# Mutating a minibinder against a Runella KTSC domain-containing protein

The target is a KTSC domain-containing protein from Runella.

Target sequence: METVNVISSSLKSIGYEGTTLEIEFLNGSRYRYYQVPLHVYQGFLNADSYGHFFNKYIVSSYRSRRMSNLADNTCTQTK

Starting binder sequence: SIEEAIKKFEKERPFLADMVKDVAEMPTSSDHSIEIIVDQLKDAPEYIPAGIALVEEAGGKNKKLLKALKELA

Co-folded model of the target and the binder:
Amino acid sequence: METVNVISSSLKSIGYEGTTLEIEFLNGSRYRYYQVPLHVYQGFLNADSYGHFFNKYIVSSYRSRRMSNLADNTCTQTK
Amino acid sequence: SIEEAIKKFEKERPFLADMVKDVAEMPTSSDHSIEIIVDQLKDAPEYIPAGIALVEEAGGKNKKLLKALKELA
């Protein structure tokens, strides 16, 4: 997944691949948002306030899944 | 002071502070928004009082968010 470092004290990265948006917060939690149009992703990257845009246009508009917060080479290992 | 705590929160965590302010103005917000805010503040408890103050400054409109933050504290 291609990621873009975000200049924000609350986000570590924003990723987008196909139509799936992934947001990683500074605490390591990761959320994916599905079926997000490219123009919404591009609007998010260009927003004056990432927090405001996220809350207004993304968090309630698209199906989401919280991902494991692990660096997950180990999650697929022996147990 | 609480006013200084709010300014520090807004300066150091602008994304999260903006989310809190926006959700605080919404009497009916998604549980997903509240979950994110709570999860972030669990790992940054120094900002919990400022988060509560921001919700109370909006008039306590989002009672679910206010309750969740007070339970964290």

All structures and effects described here are predicted by computer, and none has been checked in the laboratory.

## 1. R13K and D22S

Binder R13 only grazes target S9 and S10, while binder D22 hydrogen-bonds to target H52 and rests against N55. With both mutated, the variant is expected to bind about as well as the starting design, which remains the current lead.

K13 stays peripheral, and S22 hydrogen-bonds to target N55 instead of H52. One polar contact may simply substitute for another.

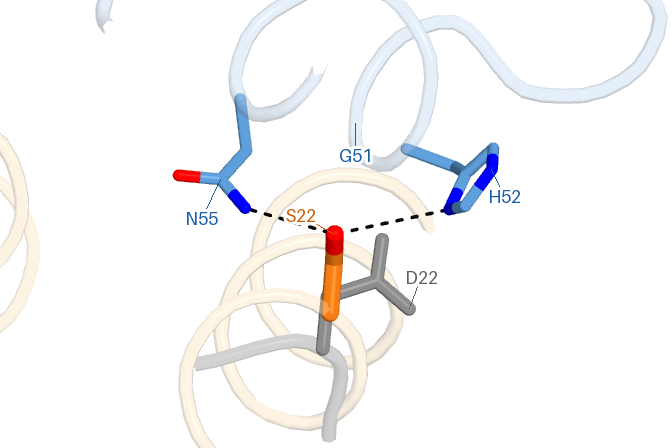
D22S beside target G51, H52 and N55, with the old side chain in gray, the new one in orange and target residues in blue. Each close-up shows one of several predicted models, with close polar atoms joined by dashes; some don't hold up in repeat predictions, and the text doesn't count them.

## 2. S30N, S33A and E35Q

Binder S30 and S33 skim the area around target S60, and binder E35 has no stable partner on the target. Expected binding is essentially unchanged, so the mutations are dropped.

N30 and A33 lightly touch target V59, and Q35 stays out of contact, probably leaving little to gain or lose.

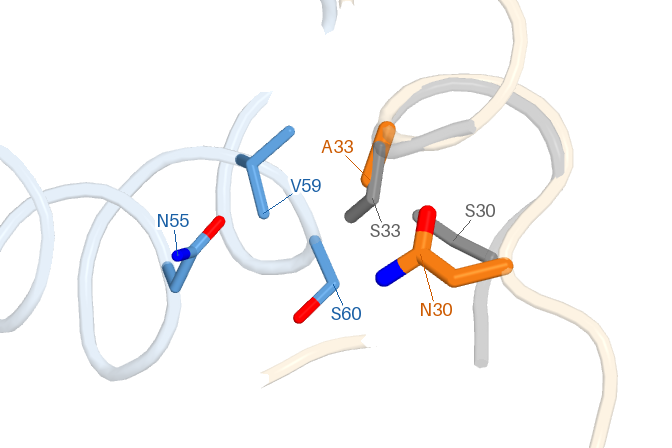
S33A and S30N near target N55, V59 and S60.

## 3. D22T and V23S

Both mutations lie in binder helix 2, where D22 engages target H52 and N55, and V23 just reaches N55. The result is expected to be neither a stronger nor a weaker binder, and the current lead stays.

T22 keeps the hydrogen bond to target H52 and contacts N55 and K56, while S23 bonds to N55. Extra hydrogen bonds here may do little more than replace bonds to water.

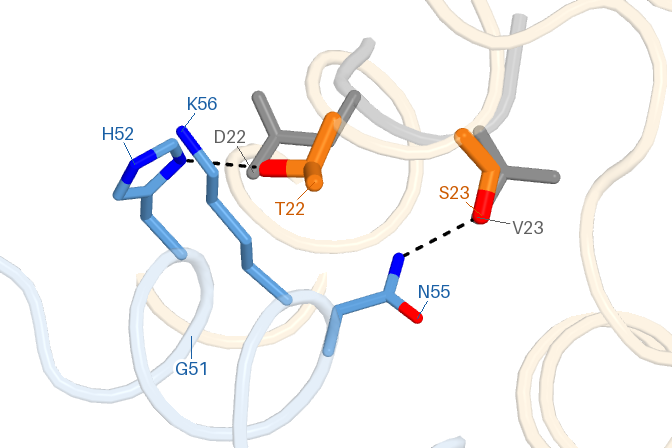
D22T and V23S with target G51, H52, N55 and K56.

## 4. E12R, F15Y and M19E

Binder E12 makes a backbone hydrogen bond to target S9. In helix 2, F15 nestles among target S10, L11, F25, Y50, G51 and F54, and binder M19 also leans on F54. This variant is expected to be a much weaker binder and is discarded.

No reliable binding pose emerges. Adding a hydroxyl and a charge to a largely nonpolar patch could be costly, but the individual effects cannot be separated.

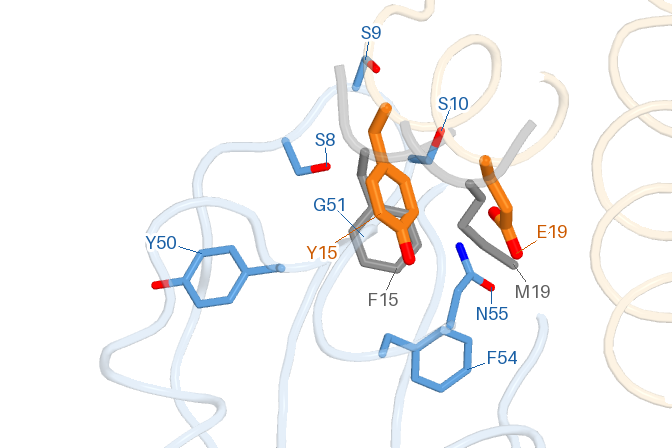
F15Y and M19E near target S10, Y50, G51 and F54.

## 5. L16N

Binder L16, in helix 2, makes only glancing contact with target S10. Asparagine leaves expected binding about where it was and is not adopted.

N16 touches the same serine just as lightly, suggesting that this side chain contributes little to the interface.

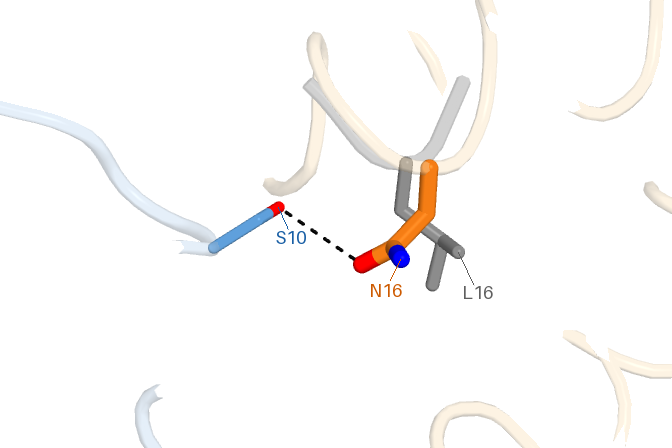
L16N beside target S10.

## 6. P14V

Binder P14 sits at the start of helix 2, brushing target S9 and S10. The variant is expected to match the current lead, which is retained.

V14 forms a backbone hydrogen bond to target S9. Unlike proline, valine has a backbone NH to donate, but the new bond apparently adds little alone.

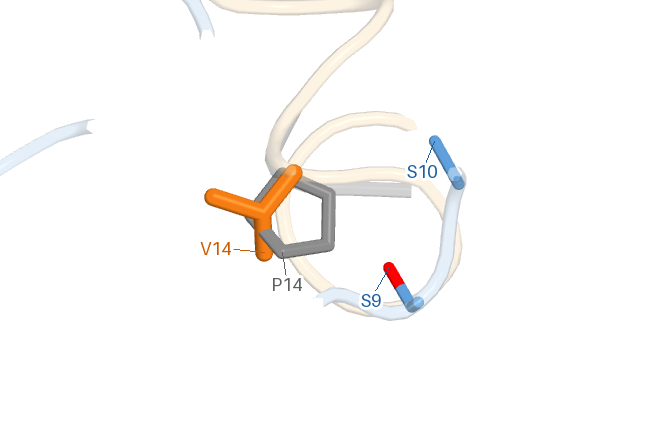
P14V next to target S9 and S10.

## 7. F15Q, V23L and D39M

Binder F15 occupies the target's aromatic patch, and V23 grazes target N55. In helix 3, D39 hydrogen-bonds to target N27 and S29 and forms a salt bridge with R66. Much weaker binding is expected, so the current lead stands.

The variant cannot be placed on the target with confidence. Removing both an aromatic anchor and a charge pair plausibly undermines separate parts of the interface.

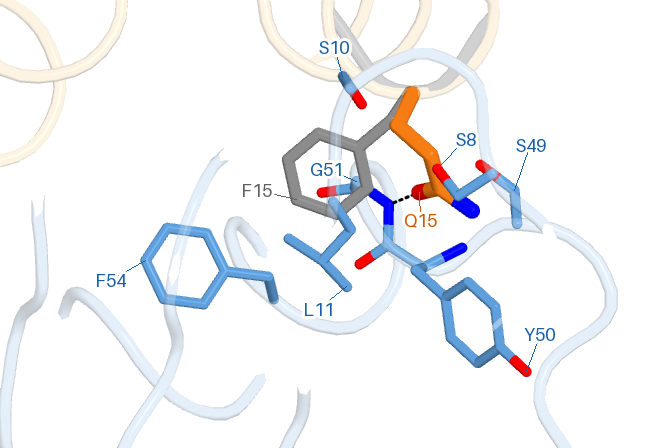
F15Q among target S10, L11, Y50, G51 and F54.

## 8. L16F, D18Q and I36A

Binder L16 skims target S10, D18 hydrogen-bonds to target S49, and I36 lies against target F25, Y31 and F54. The combination is expected to be a far weaker binder and is set aside.

Its pose is uncertain. Shortening I36 could leave a gap over the target's aromatic rings, although either accompanying mutation may also matter.

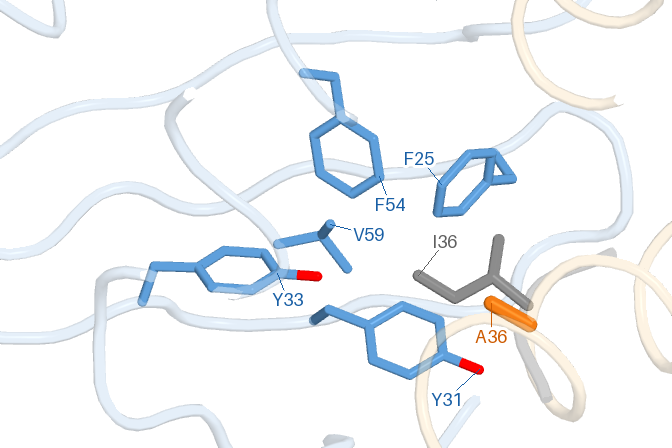
I36A, with the variant laid onto the earlier design's pose, near target F25, Y31 and F54.

## 9. M26E

M26, in a binder loop, only just reaches target N55. No real change in binding is expected from glutamate, so methionine stays.

E26 hydrogen-bonds to target N55. As in variant 3, another polar bond to this residue seems to bring no net benefit.

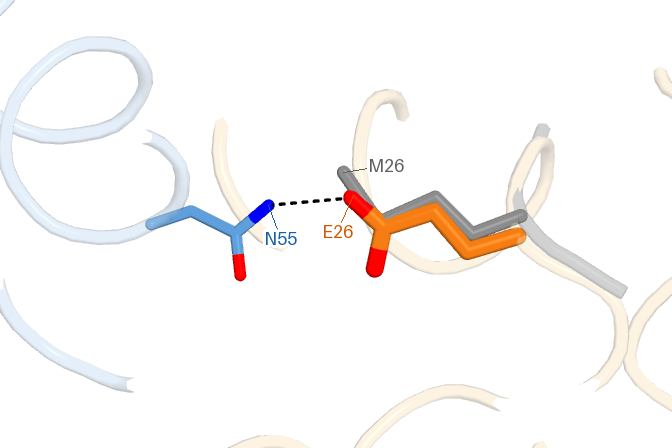
M26E beside target N55.

## 10. M19F and S33A

Binder M19 rests on target F54, while S33 lightly touches target N55, V59 and S60. Expected binding is on a par with the current lead, and neither mutation is kept.

F19 spreads across target F54, N55 and V59, but binder D18 loses contact with target G51, and D39 loses a hydrogen bond to target N27. The gains and losses may cancel.

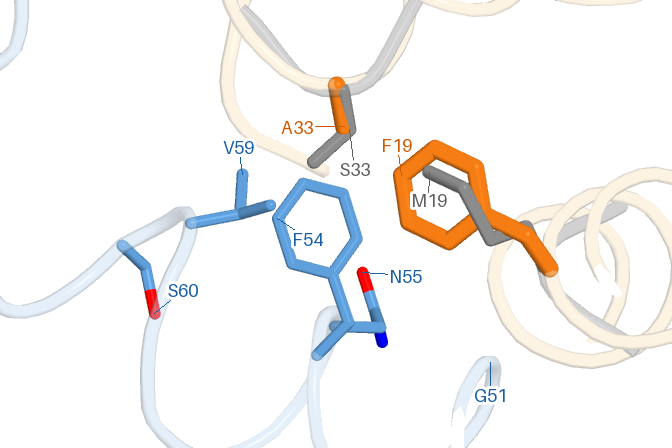
M19F and S33A with target F54, N55, V59 and S60.

## 11. F15Q, D22H and V23Y

Along binder helix 2, F15 fills the aromatic patch, D22 bonds to target H52, and V23 brushes target N55. The variant is expected to be a weaker binder and goes no further.

There is no dependable pose to inspect. Losing the F15 ring is a reasonable suspect, though it is not the only change.

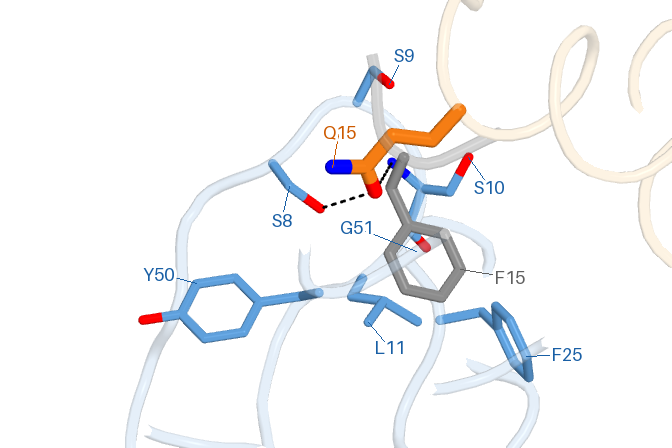
F15Q near target S10, L11, F25, Y50 and G51.

## 12. P14V, M19L and S33A

Binder P14 grazes target S9 and S10, M19 contacts target F54, and S33 sits loosely by target V59. Together, the mutations are expected to give a stronger binder, which becomes the current lead.

V14 makes backbone hydrogen bonds to target S9 and S10, L19 fits against target F54 and N55, and A33 settles onto target V59. P14V was neutral alone, and S33A appeared in neutral variants. The gain could therefore reflect leucine's shape or the combination, since M19L is not isolated.

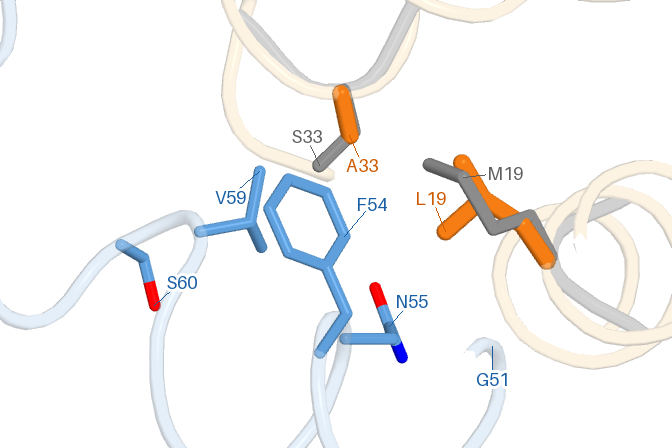
M19L and S33A beside target F54, N55, V59 and S60.

## 13. F15Q, L16S and L19A

In the current lead, F15 and L16 make backbone hydrogen bonds to target S10, while the side chains of F15 and L19 cover target F54. A weaker binder is expected, and the variant is dropped.

Q15 still contacts target S10 and F25 but loses the rest of the patch. S16 disengages, and A19 merely skims target N55. Reduced nonpolar packing is the likely cost.

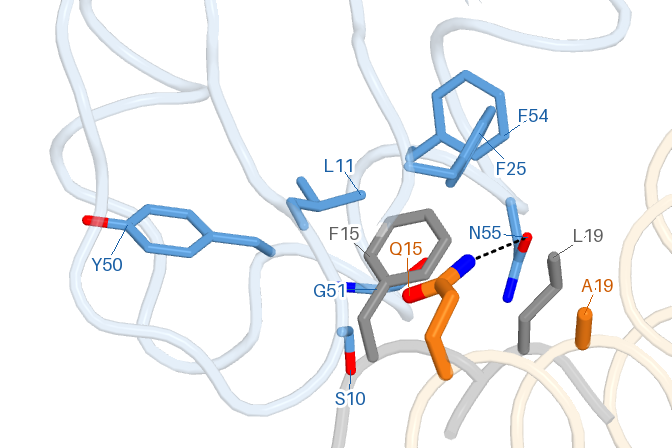
F15Q and L19A with target S10, F25, Y50, F54 and N55.

## 14. L19R and D43Y

Binder L19 lies against target F54 and N55, and D43 in helix 3 hydrogen-bonds to target N27. This pair is expected to weaken binding greatly and is not carried forward.

The predicted pose is unreliable. Arginine may be unwelcome beside the nonpolar patch, and tyrosine may disrupt the polar contact with target N27. Either could explain the result.

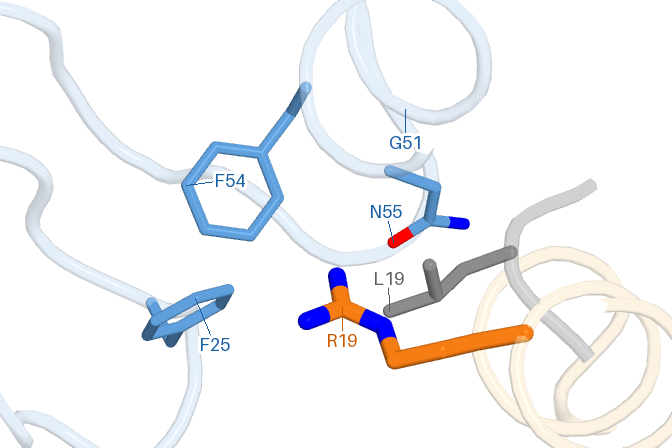
L19R near target F25, G51, F54 and N55.

## 15. F15L

Here only binder F15 changes, replacing the ring that touches target S10, L11, F25, Y50, G51 and F54. The leucine variant is expected to be a weaker binder, so phenylalanine stays.

L15 keeps much of that contact but no longer reaches target F25 or F54, and binder A33 slips off target V59. Hydrophobicity alone appears insufficient: the site seems to favor the reach and flat shape of a phenyl ring.

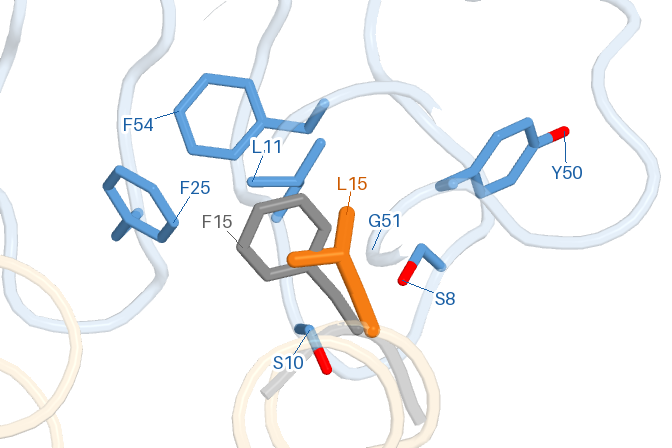
F15L among target L11, F25, Y50, G51 and F54.

## 16. T28S and S29A

Binder T28 and S29 lie in the loop between helices 2 and 3, with no lasting target contact. The variant is expected to be a stronger binder and takes over as the current lead.

Neither new residue engages the target. Elsewhere, binder D18 gains contact with target H52, and Q40 with target N27. The loop may influence how the helices sit, but direct contacts do not explain the gain.

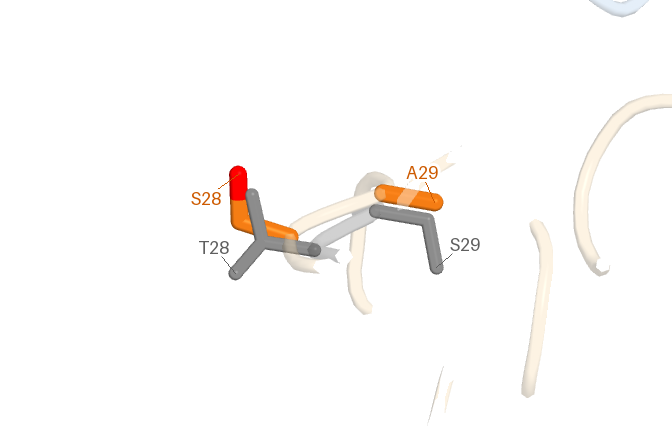
T28S and S29A in the binder, with no target residue close enough to draw.

## 17. R13H and F15D

Binder R13 now leans on target L26, and F15 remains in the aromatic patch. Replacing both is expected to yield a much weaker binder, leaving the current lead in place.

H13 loses contact, D15 hydrogen-bonds to target S9 and S10 but leaves the aromatic residues, and binder D18 loses its hold on target S49, G51 and H52. The new polar bonds probably cannot repay the lost packing.

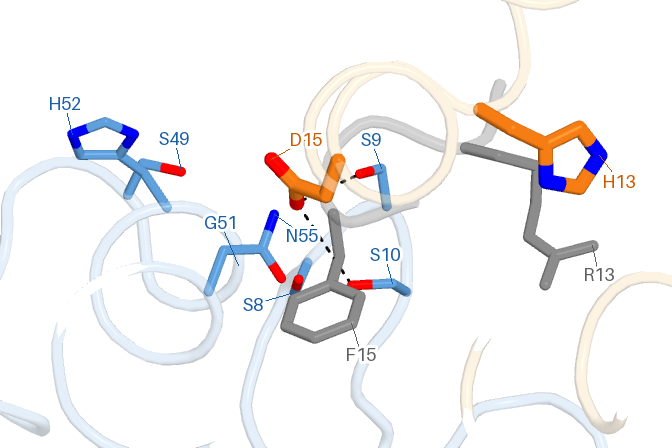
F15D and R13H near target S9, S10, S49, G51 and N55.

## 18. D39E

Binder D39 hydrogen-bonds to target N27 and pairs with R66. Glutamate keeps the charge and adds a methylene group. This variant is expected to be a stronger binder, and it becomes the current lead.

E39 retains the salt bridge and bonds to target S29 and Y31 in place of N27. Its longer reach probably positions the carboxylate better, even though binder I36 loses contact with target F54.

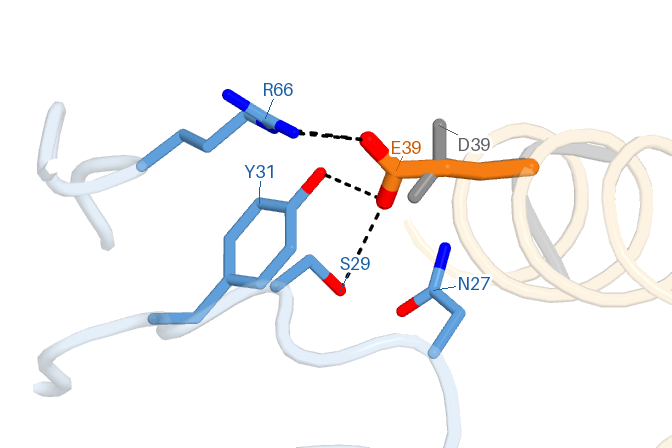
D39E with target N27, S29, Y31 and R66.

## 19. V14D, L19W and I36V

In the current lead, V14 lightly touches target S9 and S10, L19 meets target F54 and N55, and I36 rests on target F25 and Y31. Far weaker binding is expected, and the mutations are discarded.

D14 bonds to target S9, W19 extends to target F25 and V59, and V36 keeps its aromatic partners. However, binder H32 and A33 lose target V59. Tryptophan may crowd helix 3, but the contacts do not clearly account for so large a drop.

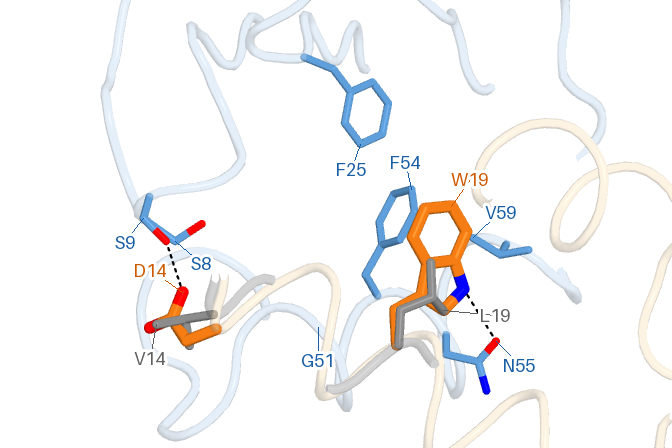
L19W and V14D near target S9, F25, F54, N55 and V59.

## The final design and what the target favors

The best design is variant 18, which carries P14V, M19L, T28S, S29A, S33A and D39E. It is expected to be a much stronger binder than the starting design, and its interface is predicted with confidence.

Final binder sequence: SIEEAIKKFEKERVFLADLVKDVAEMPSASDHAIEIIVEQLKDAPEYIPAGIALVEEAGGKNKKLLKALKELA

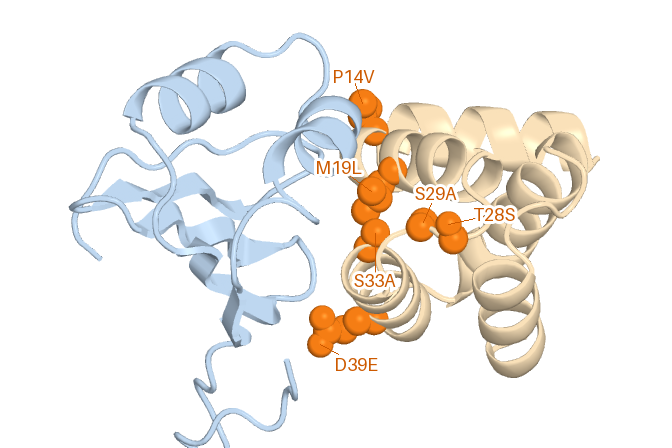
The final complex, with the target in pale blue, the binder in pale orange and side chains that differ from the start as orange spheres.

The predictions favor a nonpolar center over target F25, Y31, Y50 and F54. On the binder, that means phenylalanine at 15, where even leucine falls short, supported by leucine at 19 and isoleucine at 36. Evidence for those supporting positions comes only from combined mutations. Binder H32 and A33 extend the contact toward target Y33 and V59.

Around this center, the predictions favor well-placed polar groups, most clearly glutamate at binder position 39, reaching target S29, Y31 and R66. Binder Q40 and D43 hydrogen-bond to target N27, while binder D18 and D22 bond to target S49 and H52, respectively. Small residues at binder positions 28 and 29 are favored as a pair, despite lying outside the interface.

Extra hydrogen bonds to target N55 bring no evident predicted gain. The changes to avoid are polar or smaller residues at binder position 15 and, less certainly, a charge, alanine or tryptophan at 19 or a shorter side chain at 36.